Biochemist: The target is RNA-binding protein S4 from Actinomycetota, possibly just one domain of it: MRDIEVGAGGIRLGQLLKLADLVETGGDAKELIADGEVRVNGEVERRRGRQLVRGDVVALGGRRCRVA

The starting nanobody, numbered sequentially along its chain, is: QVQLQESGGGLVQAGGSLRLSCAASGRTSTIKATGWFRQAPGKEREFVTAITVSDGSANYADSVKGRFTISRDNAKNTAYLQMNSLKPEDTAVYYCAGGYLTRSTDPEDFLYWGQGTQVTVSS

Folding the sequences together gives this model.
Amino acid sequence: MRDIEVGAGGIRLGQLLKLADLVETGGDAKELIADGEVRVNGEVERRRGRQLVRGDVVALGGRRCRVA
Amino acid sequence: QVQLQESGGGLVQAGGSLRLSCAASGRTSTIKATGWFRQAPGKEREFVTAITVSDGSANYADSVKGRFTISRDNAKNTAYLQMNSLKPEDTAVYYCAGGYLTRSTDPEDFLYWGQGTQVTVSS
């Protein structure tokens, strides 16, 4: 599982997916999140603007990353 | 939700040909590449080929280059795998897969999977 370093202000879910190279574009992130393909801490999240905090685990497909 | 359905598997003699189909239905906008993986008994699932939806470009595992051709019918949301010059070592369950990244060969980058279709090549 990869740790993704973020600034003190945290990061929004859609931004994290791009930062972690889990998606190619912000548009792809928007579609995947809206379609229920992304999980945060094991639960489906459909808001790309979900504010993430350190320790949150984001999953897409077989990939997982943690906000650090 | 996205559904993938394979068809076209079966038994064929070495040197023969088969054509597999993979029909995609549901919300397919998240599929950026459609491809095939295979798994032989006692082996891990391996990449065979994939086609990028946006530009039709394809990539192939070295073991199938020149023998297999992937194509896509945009109107039907269907990918096809033409398998020529089949060898006994091509015997496997073939899985259609839909991925959210282009040009990946890693099964972890594929979200949607078919149930698998058996291809058996007799010597």

Structural biologist: All structures and outcomes here come from computation, so they are predictions rather than measurements of binding.

Biochemist: What happens with the binder's Tyr100→Asp and Tyr112→Asn, both in CDR3?

Structural biologist: The pair is computed to be unfavorable. Tyr100 rests against the target's Leu32 and Leu60, and Tyr112 against its Glu37, but the mutant has no reliable docking position. Losing two rings may cost packing surface, though neither replacement can be blamed alone. The starting design remains the template.

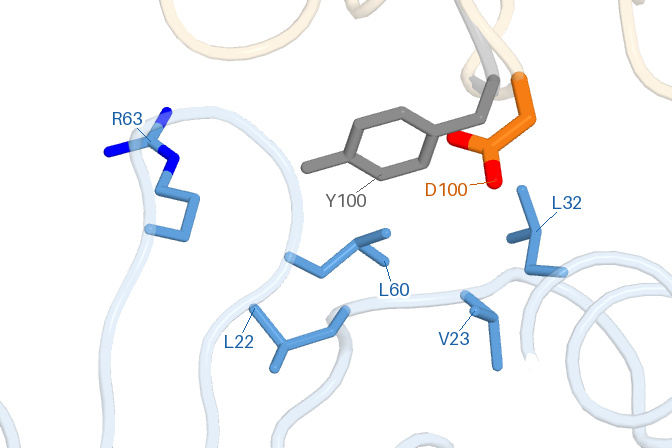
Tyr100→Asp on the earlier pose near target Leu32 and Leu60, with the old side chain gray, the new one orange and target residues blue. The close-ups each come from a single predicted structure, whose polar contacts are dashed; some don't hold up in repeat predictions, and the text doesn't count them.

Biochemist: And Thr30→Leu, in CDR1?

Structural biologist: It is predicted to bind better and becomes the template. Threonine touches Glu31 and Leu32 on a target helix, and the longer leucine also reaches Asp28, which may explain the gain. The binder shifts too: its Lys32 gains a salt bridge with target Glu24, while its Asp106 loses one with Arg63.

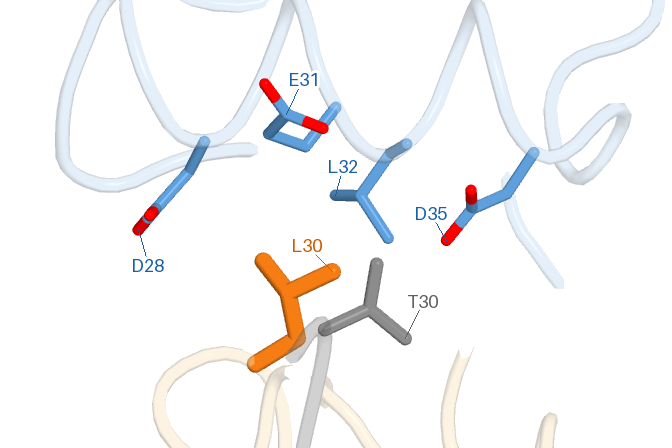
Thr30→Leu beside target Asp28, Glu31, Leu32 and Asp35.

Biochemist: What about Lys32→Leu in the same loop?

Structural biologist: The predicted effect is negative. Leucine cannot make the salt bridge to target Glu24, and no dependable pose emerges. This acidic patch seems to need a positive partner.

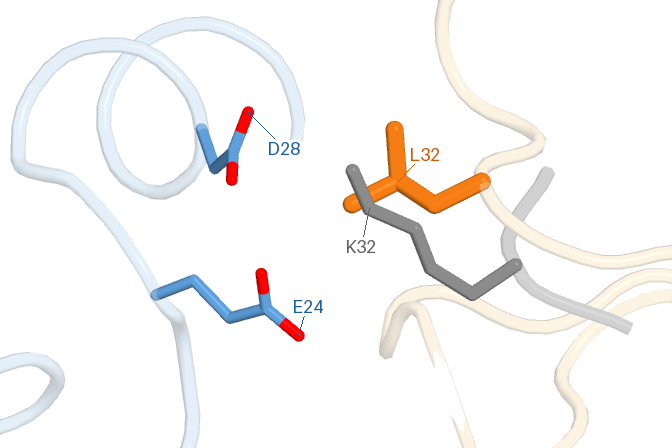
Lys32→Leu with target Glu24 and Asp28.

Biochemist: How does Leu111→His fare in CDR3?

Structural biologist: It is predicted to bind worse. Leucine lies against target Glu37, whereas the histidine mutant cannot be placed with confidence. A flat, polar ring may be a poor substitute for an aliphatic side chain here.

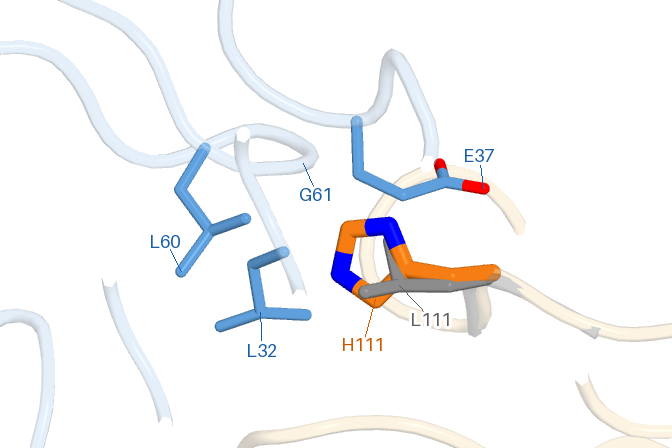
Leu111→His on the earlier pose, near target Glu37 and Leu60.

Biochemist: Take Tyr100→Glu with Leu101→Ile.

Structural biologist: Together they are predicted to be severely damaging. In the template, Tyr100 touches the target's Val23, Asp28 and Leu32, and hydrogen-bonds to Asp28 and the Glu24 backbone; Leu101 leans on Arg63. The mutant's placement is uncertain. Glutamate could be repelled by those acids, but isoleucine may contribute too.

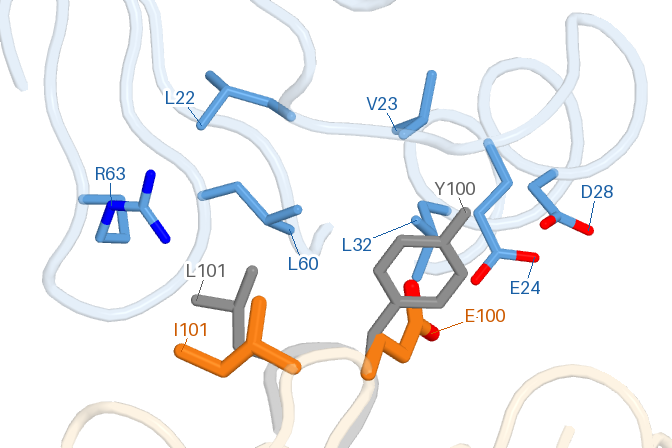
Tyr100→Glu and Leu101→Ile on the earlier pose, near target Val23, Glu24, Asp28, Leu32 and Arg63.

Biochemist: What does Leu30→Ile do?

Structural biologist: It is computed to be unfavorable. Leucine spans the target's Asp28, Glu31 and Leu32, while isoleucine yields no trustworthy complex. They are isomers, so shape probably matters: isoleucine branches closer to the backbone.

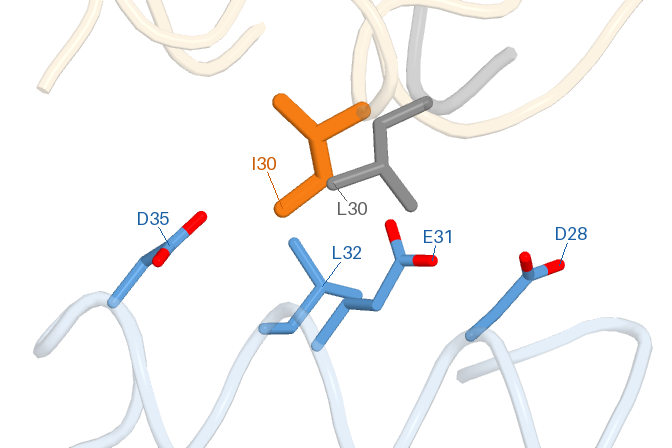
Leu30→Ile beside target Asp28, Glu31 and Leu32.

Biochemist: And Leu30→Thr combined with Asp109→Tyr?

Structural biologist: That mutant is predicted to bind worse. It gives up the leucine on the helix and the aspartate that hydrogen-bonds to the backbone of target Gly62, and its pose is unresolved. Threonine has already fared less well than leucine, but the tyrosine's share is unknown.

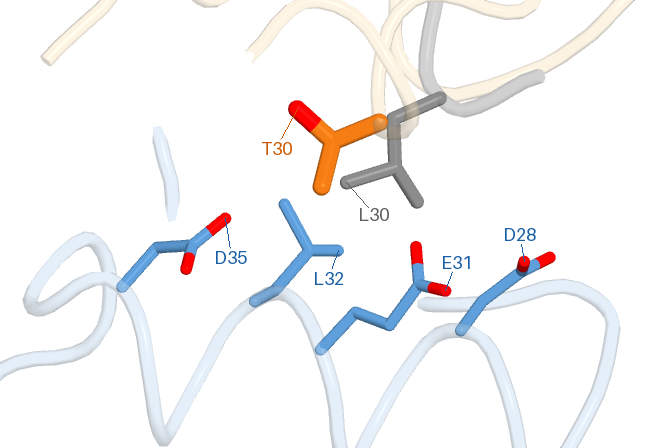
Leu30→Thr beside target Asp28, Glu31 and Leu32.

Biochemist: What comes of reversing a charge with Lys32→Glu?

Structural biologist: The predicted effect is strongly negative. The lysine that pairs with target Glu24 is gone, and no reliable pose remains. This is a larger setback than leucine, consistent with repulsion added to a lost attraction.

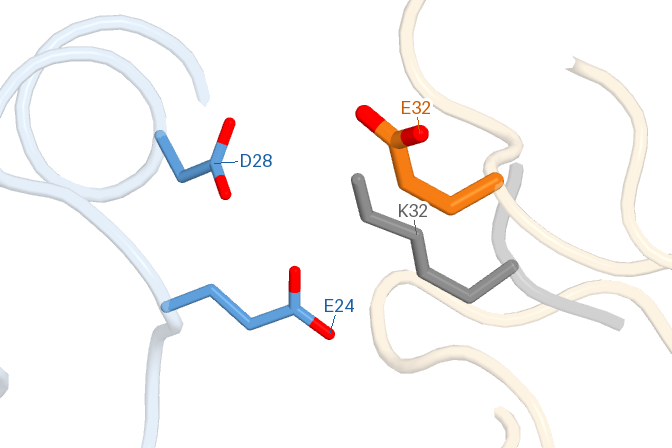
Lys32→Glu with target Glu24 and Asp28.

Biochemist: How about Tyr100→Pro with Glu108→Pro?

Structural biologist: The pair is computed to be highly favorable and becomes the template. Of the tyrosine's contacts, Pro100 keeps only target Leu32, and position 108 just grazes Gly61 and Gly62 either way. Elsewhere, the binder's Lys32 settles against Glu24, Leu101 reaches Leu60, and Thr102 gains a backbone hydrogen bond to Arg63. Proline restricts the backbone, so CDR3 may be held in a more suitable shape, although neither replacement can be credited separately.

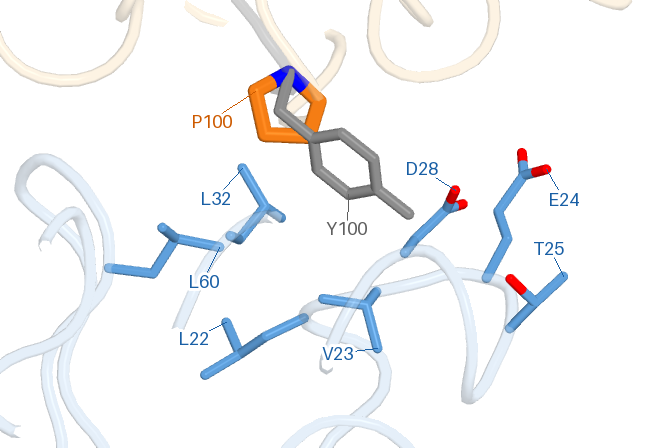
Tyr100→Pro near target Val23, Glu24, Asp28 and Leu32.

Biochemist: What follows from Leu111→Tyr?

Structural biologist: It is predicted to bind much worse. Tyrosine touches target Gly61 instead of Glu37, and the binder moves. Despite some new contacts, its Arg27 loses a salt bridge to Glu31 and its Leu30 leaves Asp28. The ring may be too bulky for the previous arrangement.

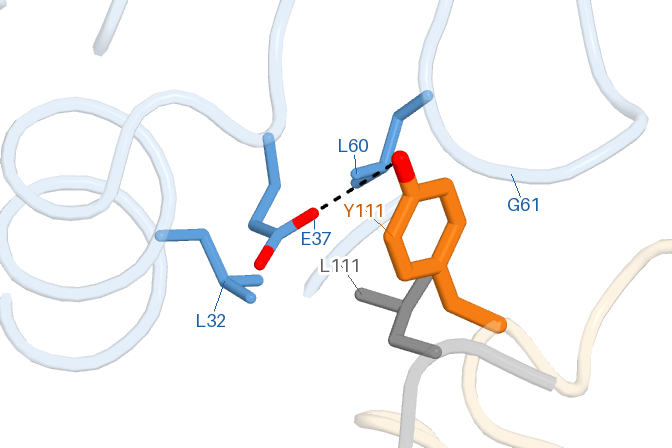
Leu111→Tyr among target Leu32, Glu37, Leu60 and Gly61.

Biochemist: And Leu111→Trp?

Structural biologist: This is computed to be very unfavorable. In place of leucine's contact with target Glu37, there is no credible docking at all. With histidine and tyrosine, it suggests that rings fit this spot poorly.

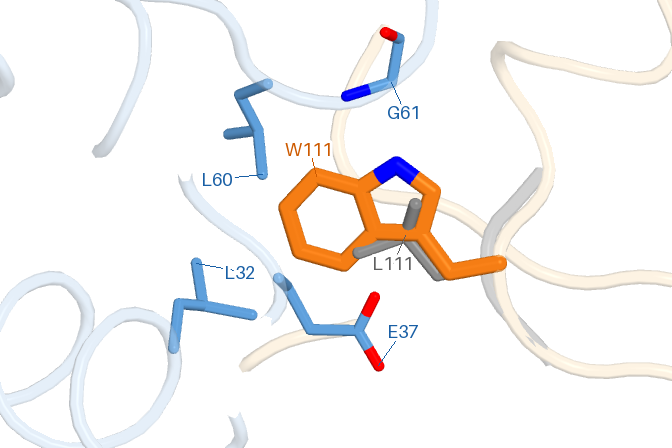
Leu111→Trp on the earlier pose, near target Glu37, Leu60 and Gly61.

Biochemist: What about Ser104→Gly in CDR3?

Structural biologist: The predicted effect is sharply negative. Serine only brushes target Arg63, and glycine makes no consistent contact, so that local change explains little. Farther away, Thr102 gains hydrogen bonds to target Glu24 while the binder's Lys32 loses its salt bridge there. Glycine may loosen the loop.

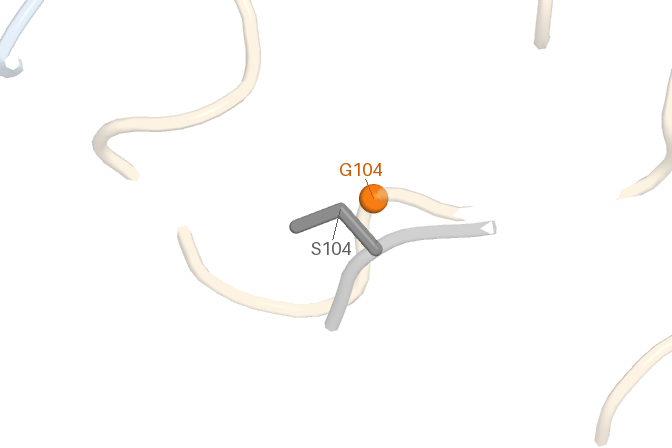
Ser104→Gly, with the old binder laid onto the new pose and no target residue close enough to draw.

Biochemist: Consider Lys32→Leu together with Leu101→Ile.

Structural biologist: The combination is predicted to be very damaging. In this template, Lys32 bridges to both Glu24 and Asp28 of the target, and Leu101 nestles against Leu22, Leu60 and Arg63. The mutant has no convincing pose. Losing the lysine was already unfavorable alone, while isoleucine's own effect remains unknown.

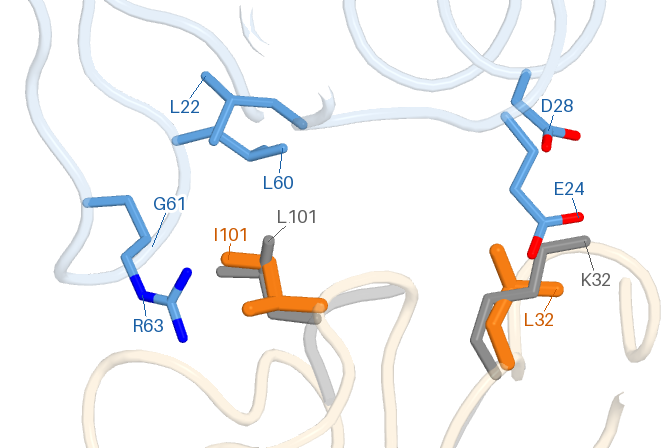
Lys32→Leu and Leu101→Ile with target Leu22, Glu24, Asp28, Leu60 and Arg63.

Biochemist: How do Arg27→His in CDR1 and Ser104→Asp fare together?

Structural biologist: They are predicted to bind far worse. Arginine's salt bridges to target Glu31 and Asp35 give way to a histidine hydrogen bond with Asp35. Asp104 gains a salt bridge to Arg63, but the binder's Lys32 loses its bridge to Glu24. Histidine, being mostly neutral, may serve the acidic helix poorly, though either replacement could be responsible.

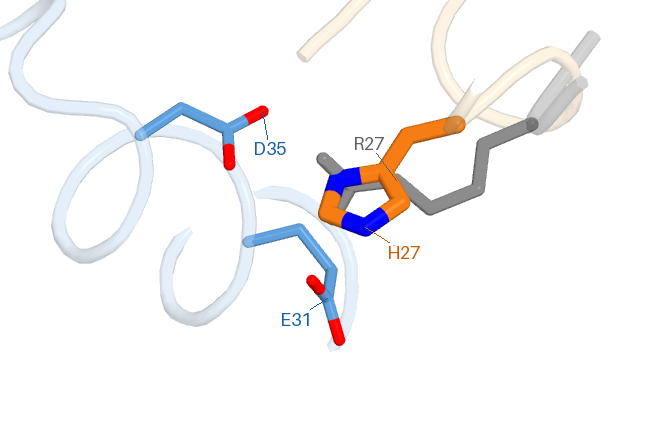
Arg27→His with target Glu31 and Asp35.

Biochemist: What does Ser29→Arg do in CDR1?

Structural biologist: It is predicted to be advantageous, and the template now carries it. Serine scarcely reaches target Asp28, whereas arginine forms a salt bridge with Glu31. A long, positive side chain plausibly complements this acidic helix.

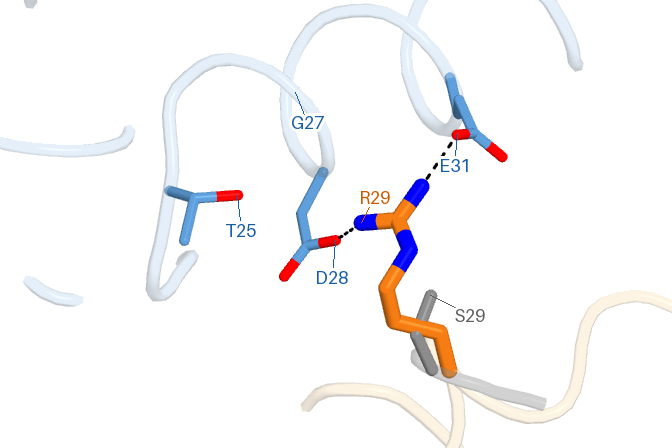
Ser29→Arg near target Asp28 and Glu31.

Biochemist: And Leu30→Asn beside it?

Structural biologist: The predicted effect is positive, making this the template. Asparagine keeps the contact with target Leu32, gives up Asp28 and Glu31, and hydrogen-bonds to Asp35. As the binder shifts, Arg27 and Arg29 lose their salt bridges to Glu31, and Arg29 gains one to Asp35. The benefit may come from all three residues converging on that aspartate.

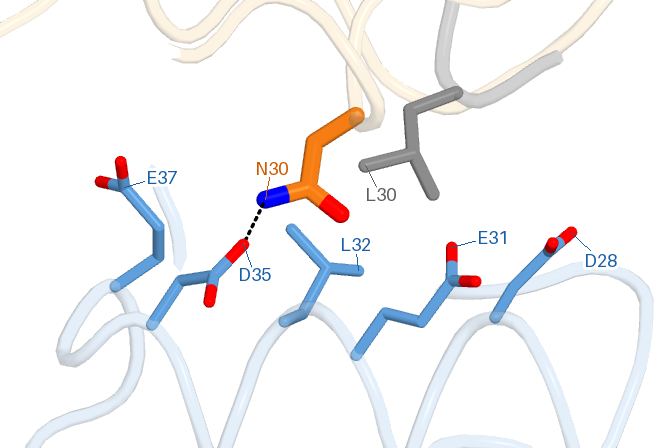
Leu30→Asn with target Asp28, Glu31, Leu32 and Asp35.

Biochemist: What happens with Asn30→Val?

Structural biologist: It is computed to be strongly unfavorable. Valine sits against the target's Asp28, Glu31 and Leu32, but cannot hydrogen-bond to Asp35. The pose moves and Arg29 loses its bridge to Asp35, which the binder's Lys32 regaining Glu24 apparently cannot offset. Like threonine and isoleucine, valine branches near the backbone, which may suit this position badly.

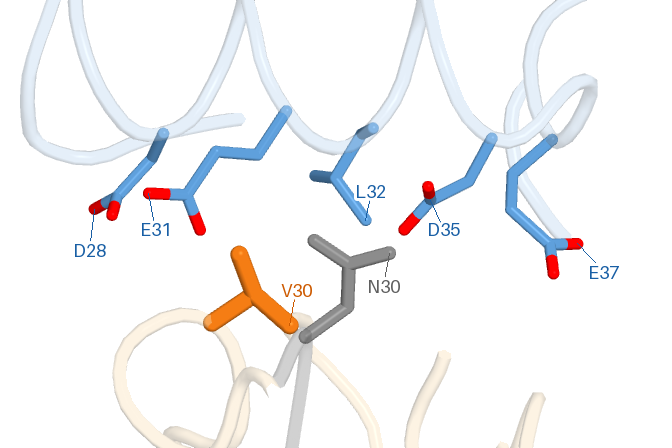
Asn30→Val with target Asp28, Glu31, Leu32 and Asp35.

Biochemist: And Asn30→Trp?

Structural biologist: It is predicted to bind worse. Tryptophan retains a hydrogen bond to target Asp35 and covers Asp28, Glu31, Leu32 and Glu37. However, Arg29 switches its salt bridge from Asp35 to Glu31, and Arg27 no longer rests against Asp35. The neighbors' arrangement seems to matter more than the extra surface.

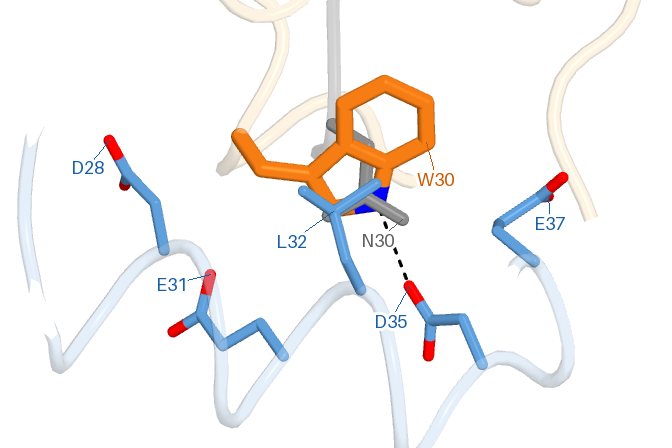
Asn30→Trp with target Asp28, Glu31, Leu32, Asp35 and Glu37.

Biochemist: What about Arg27→Lys?

Structural biologist: It is predicted to be tolerated, with essentially no change, so the template keeps arginine. Both side chains lie against target Asp35 and form a salt bridge with it, although Leu111 loses touch with Glu37 in the mutant. Either positive residue appears to serve.

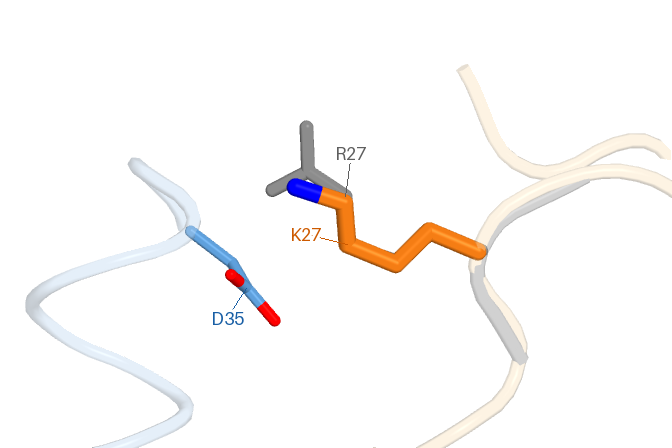
Arg27→Lys with target Asp35.

Biochemist: Which design comes out best overall?

Structural biologist: The one carrying Ser29→Arg, Thr30→Asn, Tyr100→Pro and Glu108→Pro. It is predicted to bind far better than the start, with a confidently modelled interface: QVQLQESGGGLVQAGGSLRLSCAASGRTRNIKATGWFRQAPGKEREFVTAITVSDGSANYADSVKGRFTISRDNAKNTAYLQMNSLKPEDTAVYYCAGGPLTRSTDPPDFLYWGQGTQVTVSS

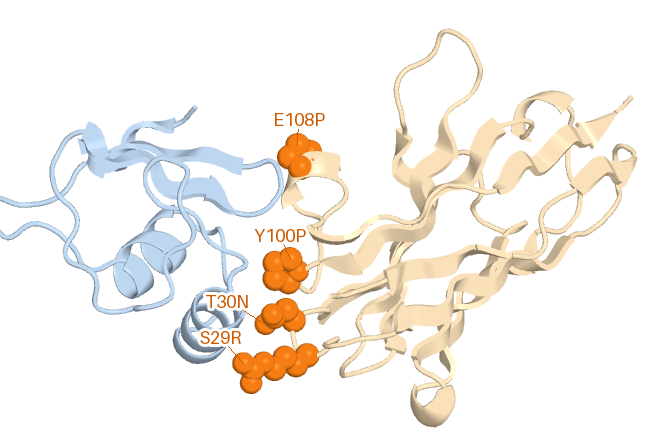
The whole final complex, with the target pale blue, the binder pale orange and side chains that differ from the start as orange spheres.

Biochemist: So what does this target want from a binder?

Structural biologist: The predictions favor a positively charged CDR1 facing the acidic helix. That means arginine or lysine at 27, arginine at 29 and a compact asparagine at 30, all meeting target Asp35, plus Lys32 paired with Asp28.

In CDR3 they favor Pro100 and Pro108 as a pair, touching the target's Leu32 and its Gly62 and Arg63, respectively. Leu101 covers Val23, and Leu111 lies against Glu37 and Leu60. Thr102 hydrogen-bonds to Glu24 and Tyr112 to Glu37, while Asp106 and Asp109 pair with Arg63, though none of these four is replaced alone.

They disfavor leucine or, especially, glutamate at binder position 32, early branching or tryptophan at 30, rings at 111 and glycine at 104. Matching charge and shape appears to count for more than simply touching more of the target.